How can an antibody grip a surface where greasy side chains lie among charged ones? Nonpolar groups favor burial, while charges give up their water only at a cost unless they find a partner. The site considered here, on an NADH-quinone oxidoreductase from Acidobacteriota, poses this problem across helices, loops and a short stretch of strand. All the structures and outcomes that follow are predicted by a model, and none is measured.

The target sequence is: MTAVDRFPVEPRFELNYHLLSIPHRARLRLKVRVGGSDPVVDSLNAVWPAANWHEREIFDLFGVRFEGHPDLRRILMPEDWEGHPLRKDYPVEGFR

The starting antibody Fv is: VH: QVQLQQSGSELVRPGASVKLSCKASGYTFTDYRMHWVKQRPGQGLEWIGTIRIVYNYTYYDEKFKNKATLTVDTSSSTAFMQLSSLTSEDSAVYFCTRDAMTDEVGMAFDYWGQGTLVTVSA VL: QAVVTQESALTTSPGETVTLTCRSSTGAVTTRNYANWVQEKPDHFFTGLIGDTNKRLPGVPARFSGSLIGHKAALTITGAQTEDESVYFCALLYALRWVFGGGTKLTVL

Predicted structure:
């Protein structure tokens, strides 16, 4: 699971899901587009536990929120860090 | 079988630069982060920096920000660290180590390269 | 500028329980520090043991466990074995920065 910031294009964020069914030898790729003004999408944690870590990383670096995630917190940046460093409009020097 | 194979030892002069390599195998290279760590005799371990490979996003300890540069070549599954303006303080063993990034563990230094000795000598 | 402090040396015997500690200069160690434990064996052979405070990495013997005790991260070896004689490093995350402790030399006699 990865994210792309398409700024200045809307919908701004693209989430890329790569799912593999070993019993059926099948691959599924999902692309989900999320608007930039209030970027939120449902968490996959309840049906795909492996998403837990990836959703926390994407929230931290891009600022996309995942509704229903059991522990959606910043894992790389401080809790009080201003902004999301992989957004294309993030300042070169950061906010602080 | 995850393996991190580092380049051979380096003997370099002060003021020079050196580029160390870390070839990864046994896993999907771009799915993980790679850390670099310095070990000086009697000094323990120092974290230098990390690259999140899929995003080409790097971050460093402040004291290495102007010393180390982390890059990757995804076609060869190889991480690199360049050290610039070498001094005797840069003489150390340098390790690459993978961040675990599993749904069970999150962040862990799980696999380590064998280390590369850098000796800075006049 | 956090400092991470470990015991410099500990001695134990085969079959004993020993606990190594990892202290932060900035205050209590919490789960937000994502405490790691790493083992160094001779000739710079490093292996991860514990991530995320208490999560044993795959292939690590069950006698190794991680925890938070008394505002410190801790590595407990329950029933130490002679092959556990090693140097053990902890690492704590402070925002984007990892800080390693000085390492604990464990002797098993």
């Amino acid at each position: 699971m990865t994210a792309v910031d398409r700024f200045p294009v809307e919908p701004r964020f693209e989430l890329n899901y790569h799912l593999l069914s070993i019993p059926h030898r099948a691959r599924l790729r999902l692309k989900v587009r999320v608007g930039g003004s209030d970027p939120v999408v449902d968490s996959l944690n309840a049906v795909w536990p492996a998403a837990n870590w990836h959703e926390r990383e994407i929230f931290d670096l891009f600022g996309v929120r995942f509704e229903g995630h059991p522990d959606l917190r910043r894992i790389l940046m401080p809790e009080d860090w201003e902004g999301h460093p992989l957004r294309k409009d993030y300042p070169v020097e950061g906010f602080r | 079988q995850v393996q991190l194979q580092q380049s051979g030892s380096e003997l370099v002069r002060p003021g020079a630069s050196v580029k160390l390599s870390c070839k990864a195998s046994g896993y999907t290279f771009t799915d993980y982060r790679m850390h670099w760590v310095k070990q000086r005799p009697g000094q323990g371990l120092e974290w230098i920096g990390t690259i999140r490979i899929v995003y080409n996003y790097t971050y460093y300890d402040e004291k290495f920000k102007n010393k180390a540069t982390l890059t990757v070549d995804t076609s060869s599954s190889t991480a690199f660290m360049q050290l610039s303006s070498l001094t005797s303080e840069d003489s150390a063993v340098y390790f690459c180590t993978r961040d675990a990034m599993t749904d069970e563990v999150g962040m862990a230094f799980d696999y380590w390269g064998q280390g590369t000795l850098v000796t800075v000598s006049a | 500028q956090a400092v991470v402090t470990q015991e410099s040396a500990l001695t134990t015997s085969p079959g004993e329980t020993v606990t190594l500690t990892c202290r932060s200069s900035t205050g209590a160690v919490t789960t937000r520090n994502y405490a790691n434990w790493v083992q160094e064996k001779p000739d710079h052979f490093f292996t991860g043991l514990i991530g995320d405070t208490n999560k044993r990495l795959p292939g690590v013997p069950a006698r190794f466990s991680g925890s938070l005790i008394g505002h410190k991260a801790a590595l407990t070896i329950t029933g130490a074995q002679t092959e556990d004689e090693s140097v053990y490093f902890c690492a704590l995350l402070y925002a984007l920065r990892w800080v390693f402790g000085g390492g604990t030399k464990l002797t098993v006699l």

Numbering runs sequentially along each chain and follows no antibody scheme. Binder residues are marked heavy or light, and unmarked ones belong to the target.

In the starting model, heavy CDR-H2 meets helical Glu57, Leu61 and Phe62, along with Thr2, Ala3, Pro85 and Leu86. Heavy Met101 and Met107 in CDR-H3 lean on Trp53, and the light chain faces the loop from Arg73 to Glu79. Each trial mutates the best design so far, initially this one, and is compared with it.

Problem: Do heavy Y55T, light R32M and light A95D bring about stronger predicted binding?

Solution: No, predicted binding weakens. Heavy Tyr55 originally hydrogen-bonds to the Ala3 backbone and rests against Leu61, Phe62 and Leu86. Light Arg32 forms a salt bridge with Glu79, and light Ala95 touches Pro78. The variant cannot be placed reliably, so its contacts are unknown. Threonine's short reach, the lost charge pair or an aspartate near Glu79 could each be responsible.

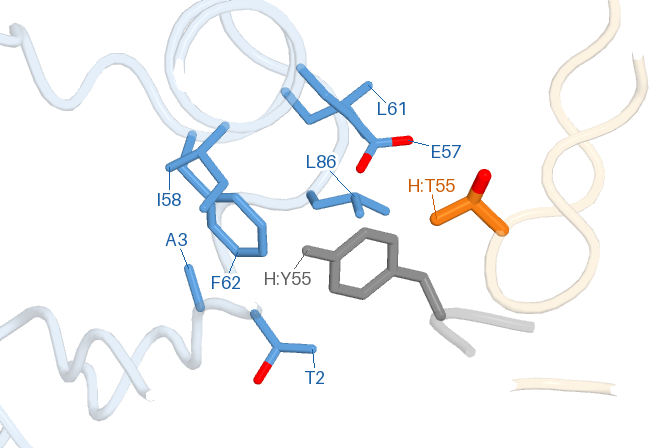
Heavy Y55T near Ala3, Leu61, Phe62 and Leu86, with the old side chain gray, the new one orange and target residues blue. Only one of the repeated predictions is pictured each time, with dashes for its possible hydrogen bonds; the text follows the consensus of the predictions, so the two can differ.

Problem: Would heavy D103L, heavy M107I and light A95W make a stronger or a weaker candidate for binding?

Solution: Weaker, the model suggests. In CDR-H3, heavy Asp103 grazes Pro49 and Ala50 while heavy Met107 lies against Trp53. No trustworthy pose emerges after the mutations. Branched isoleucine may fit less easily than methionine, or tryptophan may crowd Pro78 where light Ala95 fits.

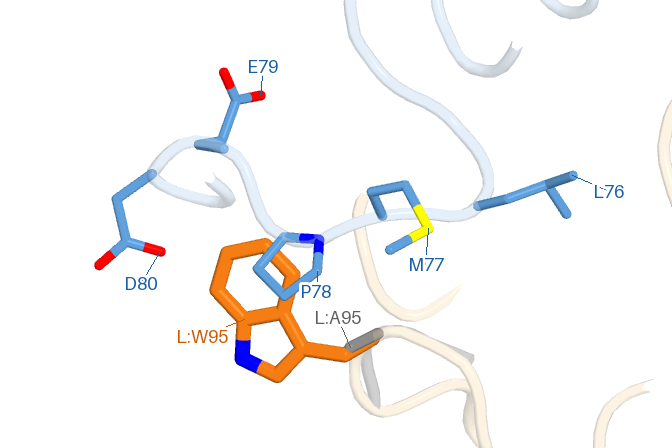
Light A95W, overlaid on the earlier pose, near Met77, Pro78 and Glu79.

Problem: Can heavy R52T, Y59M and T102I be regarded as beneficial for engaging the target?

Solution: No, they are predicted to be detrimental, and the pose becomes uncertain. Heavy Arg52 in CDR-H2 makes a salt bridge with Glu57, which threonine cannot reproduce. Heavy Tyr59 and Thr102 only brush Leu76 and Trp53, respectively. That makes the arginine the natural suspect, though this trial does not isolate it.

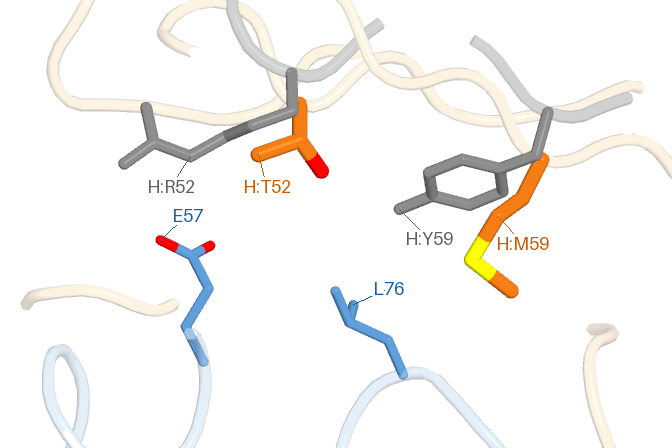
Heavy R52T and Y59M near Glu57 and Leu76.

Problem: Are heavy R52E, light R32Y and light L93Y neutral as far as binding goes?

Solution: No, they are computed to be detrimental, with no dependable placement. The arginines that pair with Glu57 and Glu79 are both removed, and heavy Glu52 would put a negative charge opposite another. Light Leu93 in CDR-L3 only skims Ile75, and the effect of tyrosine there cannot be separated out.

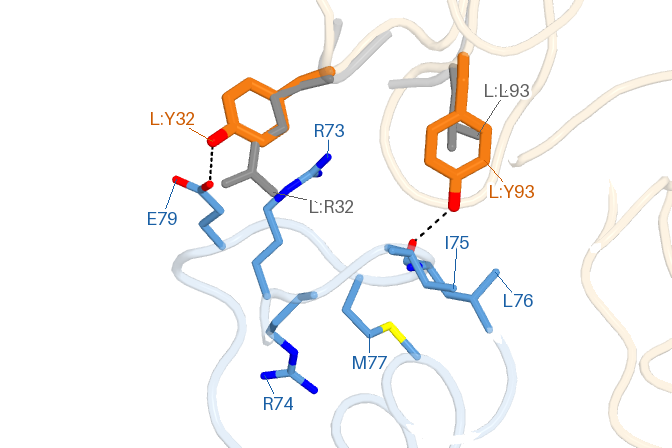
Light R32Y and L93Y near Arg73, Ile75, Leu76 and Glu79.

Problem: Do heavy R52Y, Y57H and G106F loosen the binder's hold?

Solution: Yes, the predicted hold is reduced, and the model settles on no clear pose. Besides losing the Glu57 salt bridge, the binder exchanges heavy Tyr57, which covers Pro85 and Leu86, for a smaller, more polar ring. Heavy Gly106, at the edge of Trp53, may also leave too little room for phenylalanine.

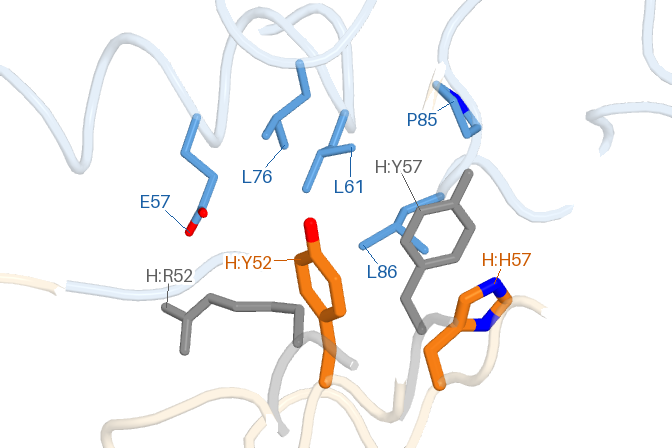
Heavy R52Y and Y57H near Glu57, Pro85 and Leu86.

Problem: Does heavy D103A alone bring about stronger binding?

Solution: No, binding is expected to weaken, and the placement becomes unreliable. Heavy Asp103 has only glancing contact with Pro49 and Ala50, so the contacts do not explain the result. The aspartate might help shape CDR-H3.

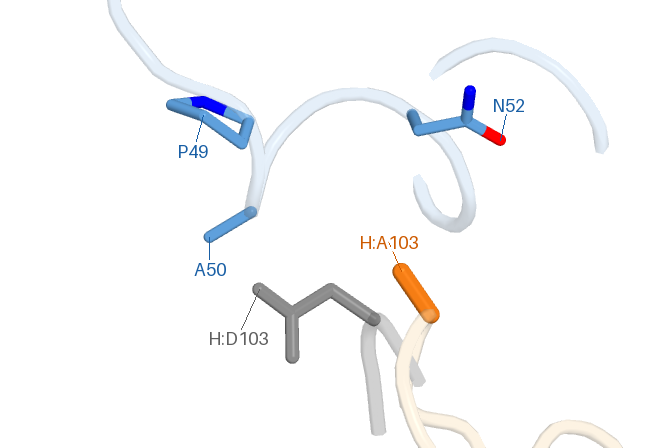
Heavy D103A, overlaid on the earlier pose, near Pro49, Ala50 and Asn52.

Problem: Would light L96M make a stronger or a weaker candidate?

Solution: Stronger, according to the model. Light Leu96 in CDR-L3 nestles against Leu76 and Met77 and forms a backbone-to-backbone hydrogen bond with Leu76. Methionine keeps both nonpolar contacts, although the hydrogen bond is not seen in this model. Its flexible, unbranched chain may follow the loop's surface more comfortably. This variant becomes the best design so far.

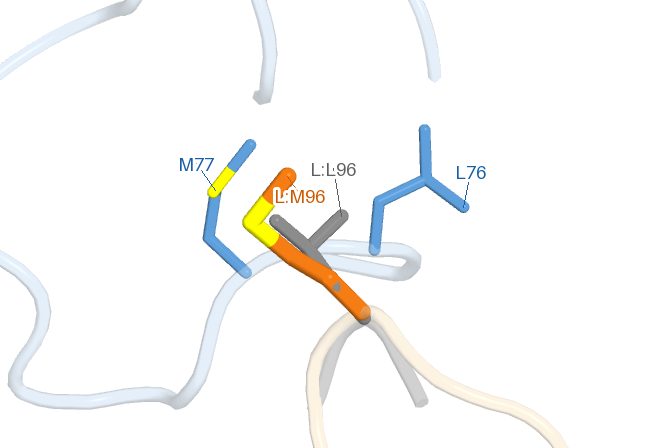
Light L96M beside Leu76 and Met77.

Problem: Can heavy T58I be regarded as beneficial for engagement?

Solution: No, it is predicted to be inconsequential. Neither threonine nor isoleucine at this CDR-H2 position makes lasting contact with the target. Neighboring heavy Tyr57 gains contact with Leu61, to no evident advantage, and the mutation is not kept.

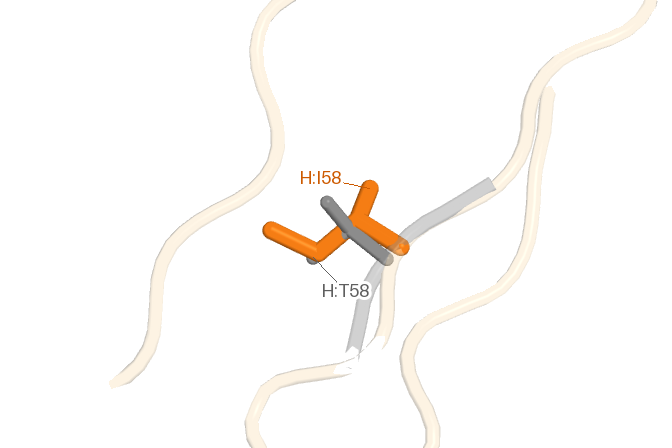
Heavy T58I, with no target residue close enough to be drawn.

Problem: Is heavy R52Q a neutral change for binding?

Solution: No, it is predicted to be detrimental, and the pose is again uncertain. Glutamine can donate hydrogen bonds but is shorter than arginine and uncharged. Since it is the only mutation, the result suggests that heavy Arg52's contact and charge pairing with Glu57 are useful in these surroundings.

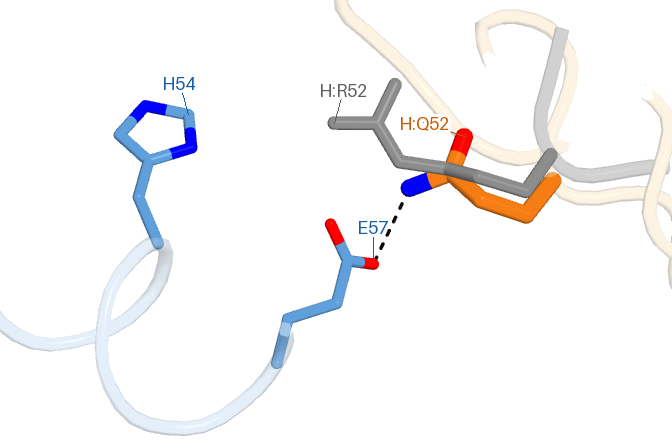
Heavy R52Q near His54 and Glu57.

Problem: Does light R32S loosen the binder's hold?

Solution: Yes, the modelled hold is reduced. Light Arg32 in CDR-L1 lies against Arg73, despite their like charges, and pairs with Glu79. Serine removes the repulsion and hydrogen-bonds to Arg73. Elsewhere, light Tyr34 bonds to Arg56, heavy Tyr57 reaches Leu61 and heavy Asp103 meets Pro49. These gains apparently fail to repay the loss of the long side chain and its salt bridge.

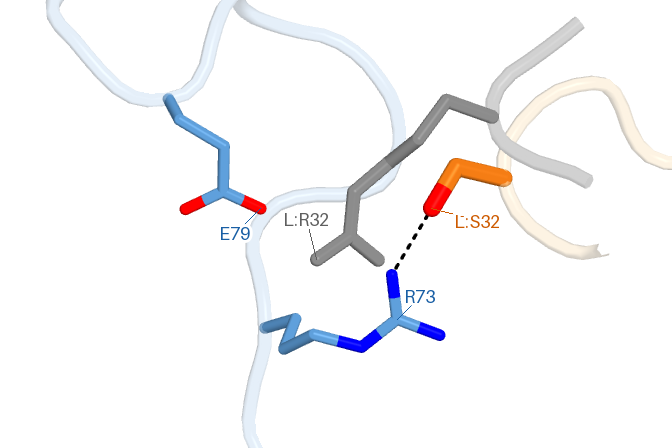
Light R32S near Arg73 and Glu79.

Problem: Does heavy Y55L bring about stronger binding?

Solution: No, predicted binding roughly matches that of the best design so far. Leucine gives up the hydrogen bond to Ala3 and the contacts with Leu61 and Leu86, but touches Thr2, Ala3, Glu57, Ile58 and Phe62. Heavy Arg52 gains a hydrogen bond to His54, and heavy Tyr57 bonds to Glu57 and trades Pro85 for Leu61, while light Arg32 loses its packing with Arg73. A different nonpolar fit seems to serve equally well, and heavy Tyr55 stays.

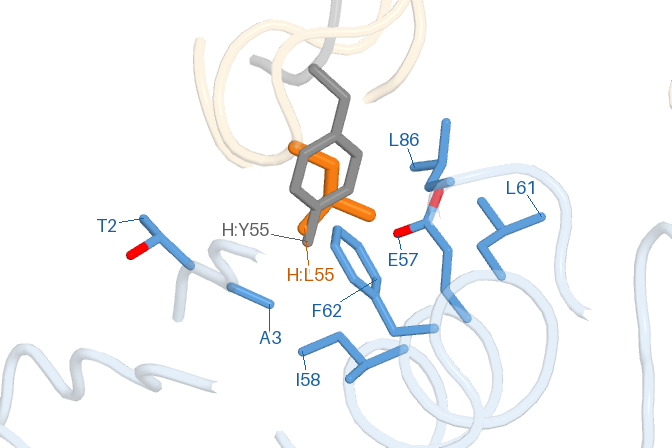
Heavy Y55L near Thr2, Ala3, Ile58 and Phe62.

Problem: Would heavy R52I, V54P and M101I make a stronger or a weaker candidate?

Solution: Neither, as the model rates it about equivalent. Heavy Ile52 has no salt bridge and just brushes Glu57, Leu61 and Leu76. Heavy Pro54 touches Thr2 more lightly than valine does, and heavy Ile101 retains the Trp53 contact. New contacts may compensate: heavy Tyr57 reaches Leu76, light Arg32 hydrogen-bonds to the Arg74 backbone, and light Tyr34 bonds to Arg56. The Glu57 salt bridge is thus dispensable in at least one combination, but these mutations are not kept.

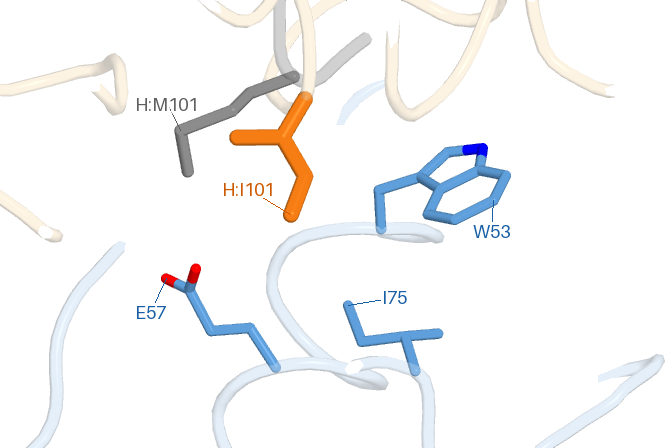
Heavy M101I near Trp53, Glu57 and Ile75.

Problem: Can heavy R33F, heavy T102D and light L93F be regarded as beneficial?

Solution: Yes, the predicted benefit is large. Heavy Arg33 in CDR-H1 rests on Trp53, whereas phenylalanine there reaches both Trp53 and Leu76. Light Phe93 also settles against Leu76, where the leucine only skims Ile75. Heavy Asp102 loses the threonine's faint touch on Trp53. Enclosing Leu76 with two rings while removing a charge beside Trp53 is a plausible explanation, though no single mutation can be credited. All three are carried forward.

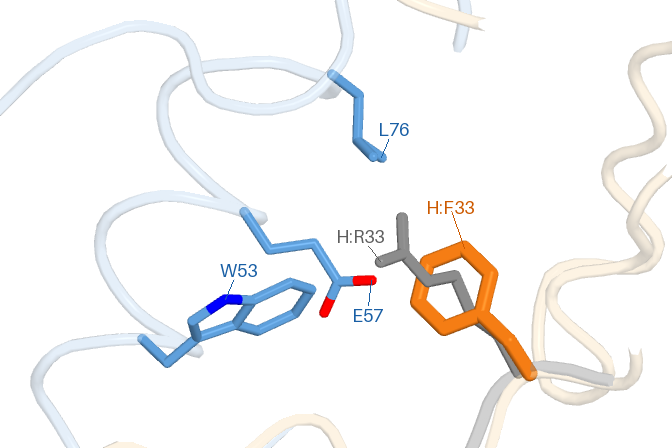
Heavy R33F near Trp53, Glu57 and Leu76.

Problem: Are heavy M101F, light Y34F and light F93M neutral for binding?

Solution: No, they are predicted to be highly detrimental. Heavy Phe101 keeps Trp53 and adds Glu57 and Ile75, and heavy Met107 also reaches Ile75. However, light Phe34, now against Trp53, lacks the hydroxyl with which tyrosine bonds to Arg73. Light Met93 leaves Leu76 and merely grazes Ile75. These losses may outweigh the added contacts, or the new ring beside charged Glu57 may itself be costly.

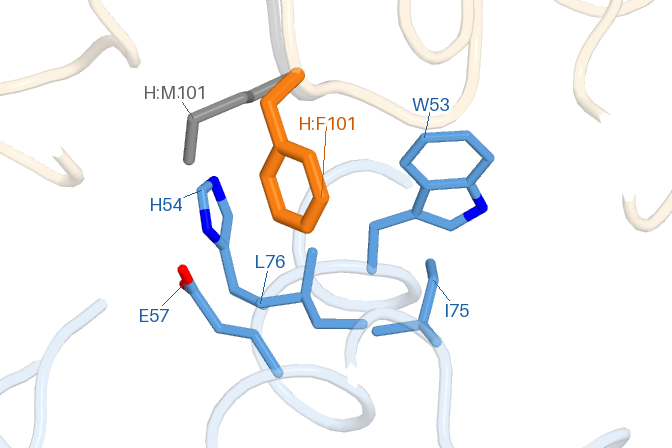
Heavy M101F near Trp53, Glu57 and Ile75.

Problem: Does heavy Y55R loosen the binder's hold?

Solution: Yes, the predicted hold is greatly reduced, and no reliable pose remains. Heavy Tyr55 sits among Thr2, Leu61, Phe62 and Leu86 and bonds to the Ala3 backbone. Leucine is tolerated here in an earlier trial, so the likely trouble is placing a charge in a largely nonpolar patch.

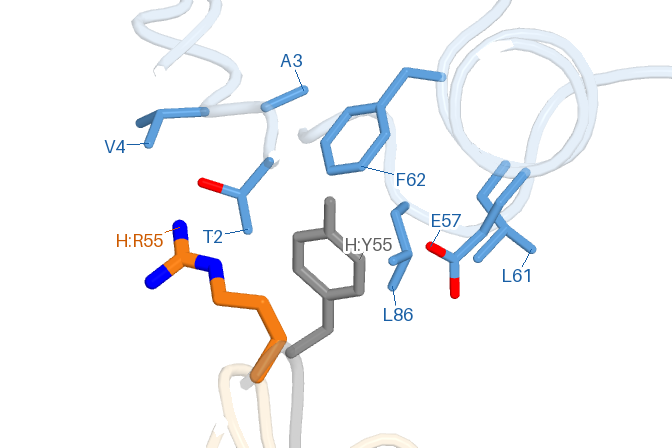
Heavy Y55R, overlaid on the earlier pose, near Ala3, Leu61, Phe62 and Leu86.

Problem: Do heavy V54Y, heavy Y57D and light Y34L bring about stronger binding?

Solution: No, predicted binding weakens sharply, and the variant cannot be placed with confidence. Aspartate is a poor chemical match for Pro85 and Leu86, which heavy Tyr57 covers. Tyrosine may be too bulky where heavy Val54 meets Thr2, and light Leu34 cannot supply the side-chain hydrogen bond to Arg73. Any of these could contribute.

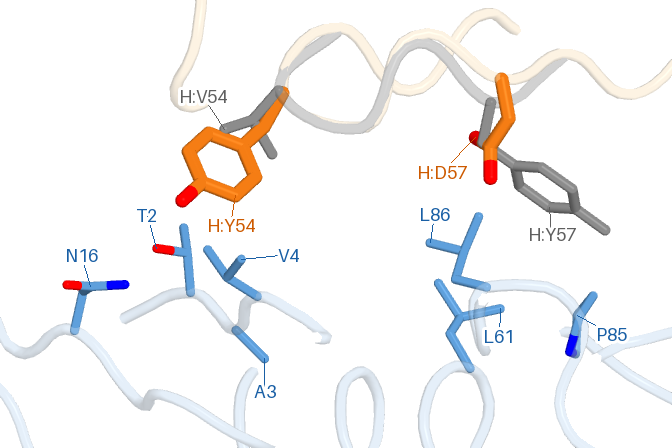
Heavy Y57D and V54Y, overlaid on the earlier pose, near Thr2, Pro85 and Leu86.

Problem: Would heavy D103S, light R32L and light M96G make a stronger or a weaker candidate?

Solution: Far weaker, the model suggests. Light Met96, which by now shows the backbone bond to Leu76, gives way to a glycine that loses this bond and scarcely meets Leu76, Met77 or Pro78. Light Leu32 still touches Arg73 but cannot pair with Glu79. Heavy Ser103 only skims Pro49 and Ala50, whereas the aspartate rests on Ala50, and heavy Val54 leaves Thr2. New contacts from heavy Tyr57 to Met77 and light Phe93 to Ile75 apparently cannot make up the difference.

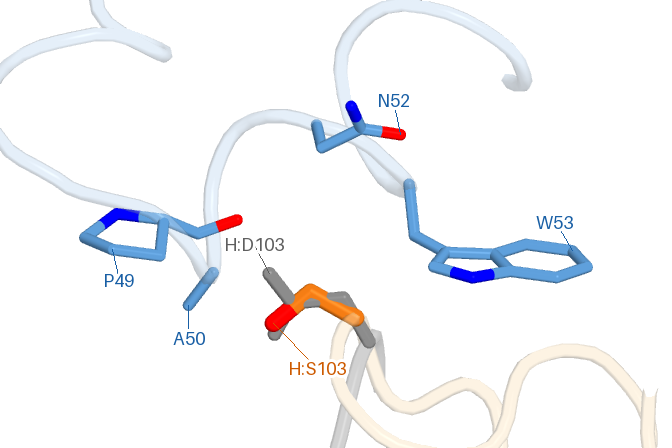
Heavy D103S near Pro49, Ala50 and Trp53.

Problem: Can heavy Y57F, heavy V105T and light A95S be regarded as beneficial?

Solution: Yes, they are predicted to be beneficial. Heavy Phe57 keeps Pro85 and Leu86 and adds Leu61, and a ring without a hydroxyl may suit these nonpolar partners better. Heavy position 105 makes no sustained target contact before or after, and light Ser95 touches Pro78 as alanine does. The phenylalanine offers the clearest explanation, but its effect is not isolated. All three are kept.

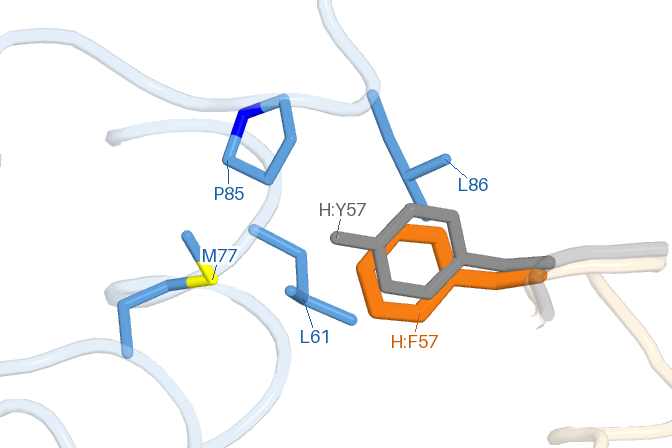
Heavy Y57F near Leu61, Pro85 and Leu86.

This last variant is the best design overall, with a confidently modelled interface and far better predicted binding than the start. It carries heavy R33F, Y57F, T102D and V105T, and light L93F, A95S and L96M.

Its sequence is: VH: QVQLQQSGSELVRPGASVKLSCKASGYTFTDYFMHWVKQRPGQGLEWIGTIRIVYNFTYYDEKFKNKATLTVDTSSSTAFMQLSSLTSEDSAVYFCTRDAMDDETGMAFDYWGQGTLVTVSA VL: QAVVTQESALTTSPGETVTLTCRSSTGAVTTRNYANWVQEKPDHFFTGLIGDTNKRLPGVPARFSGSLIGHKAALTITGAQTEDESVYFCALFYSMRWVFGGGTKLTVL

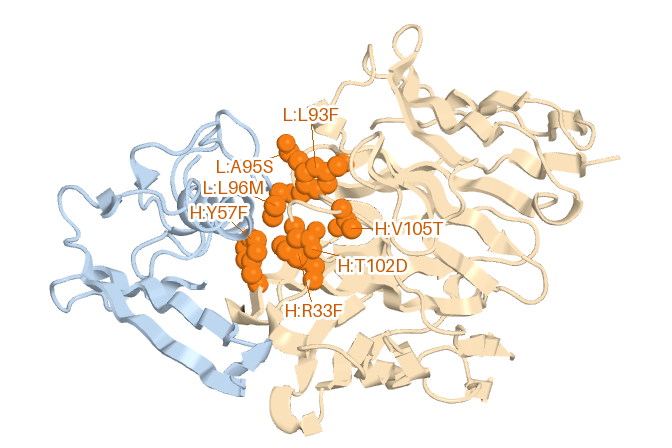
The final complex, with the target pale blue, the binder pale orange and side chains that differ from the start shown as orange spheres.

The predictions favor nonpolar coverage of this site, supported by a few polar links. Around Leu76 and Met77, they favor phenylalanines at heavy 33 and light 93, introduced together, and methionine at light 96, whose backbone also bonds to Leu76. The patch formed by Leu61, Phe62, Pro85 and Leu86 suits tyrosine or leucine at heavy 55 and phenylalanine at heavy 57, with heavy Val54 against nearby Thr2. Heavy Met101 and Met107 cover Trp53 and Ile75, and a small residue at light 95 fits beside Pro78.

Among the polar positions, the models favor keeping heavy Arg52 opposite Glu57, although one combination does equally well without it, and light Tyr34 bonded to Arg73. Light Arg32 is preferred to serine, though the final model shows it against Arg73 without the Glu79 salt bridge. Heavy Asp103 is preferred to alanine, for reasons its contacts do not reveal.

The predictions argue against a positive charge at heavy 55 and, less certainly because other mutations accompany them, against aspartate at heavy 57 or stripping side-chain bulk from around Leu76. New contacts alone do not reliably improve predicted binding, so each should be weighed against what the mutation gives up.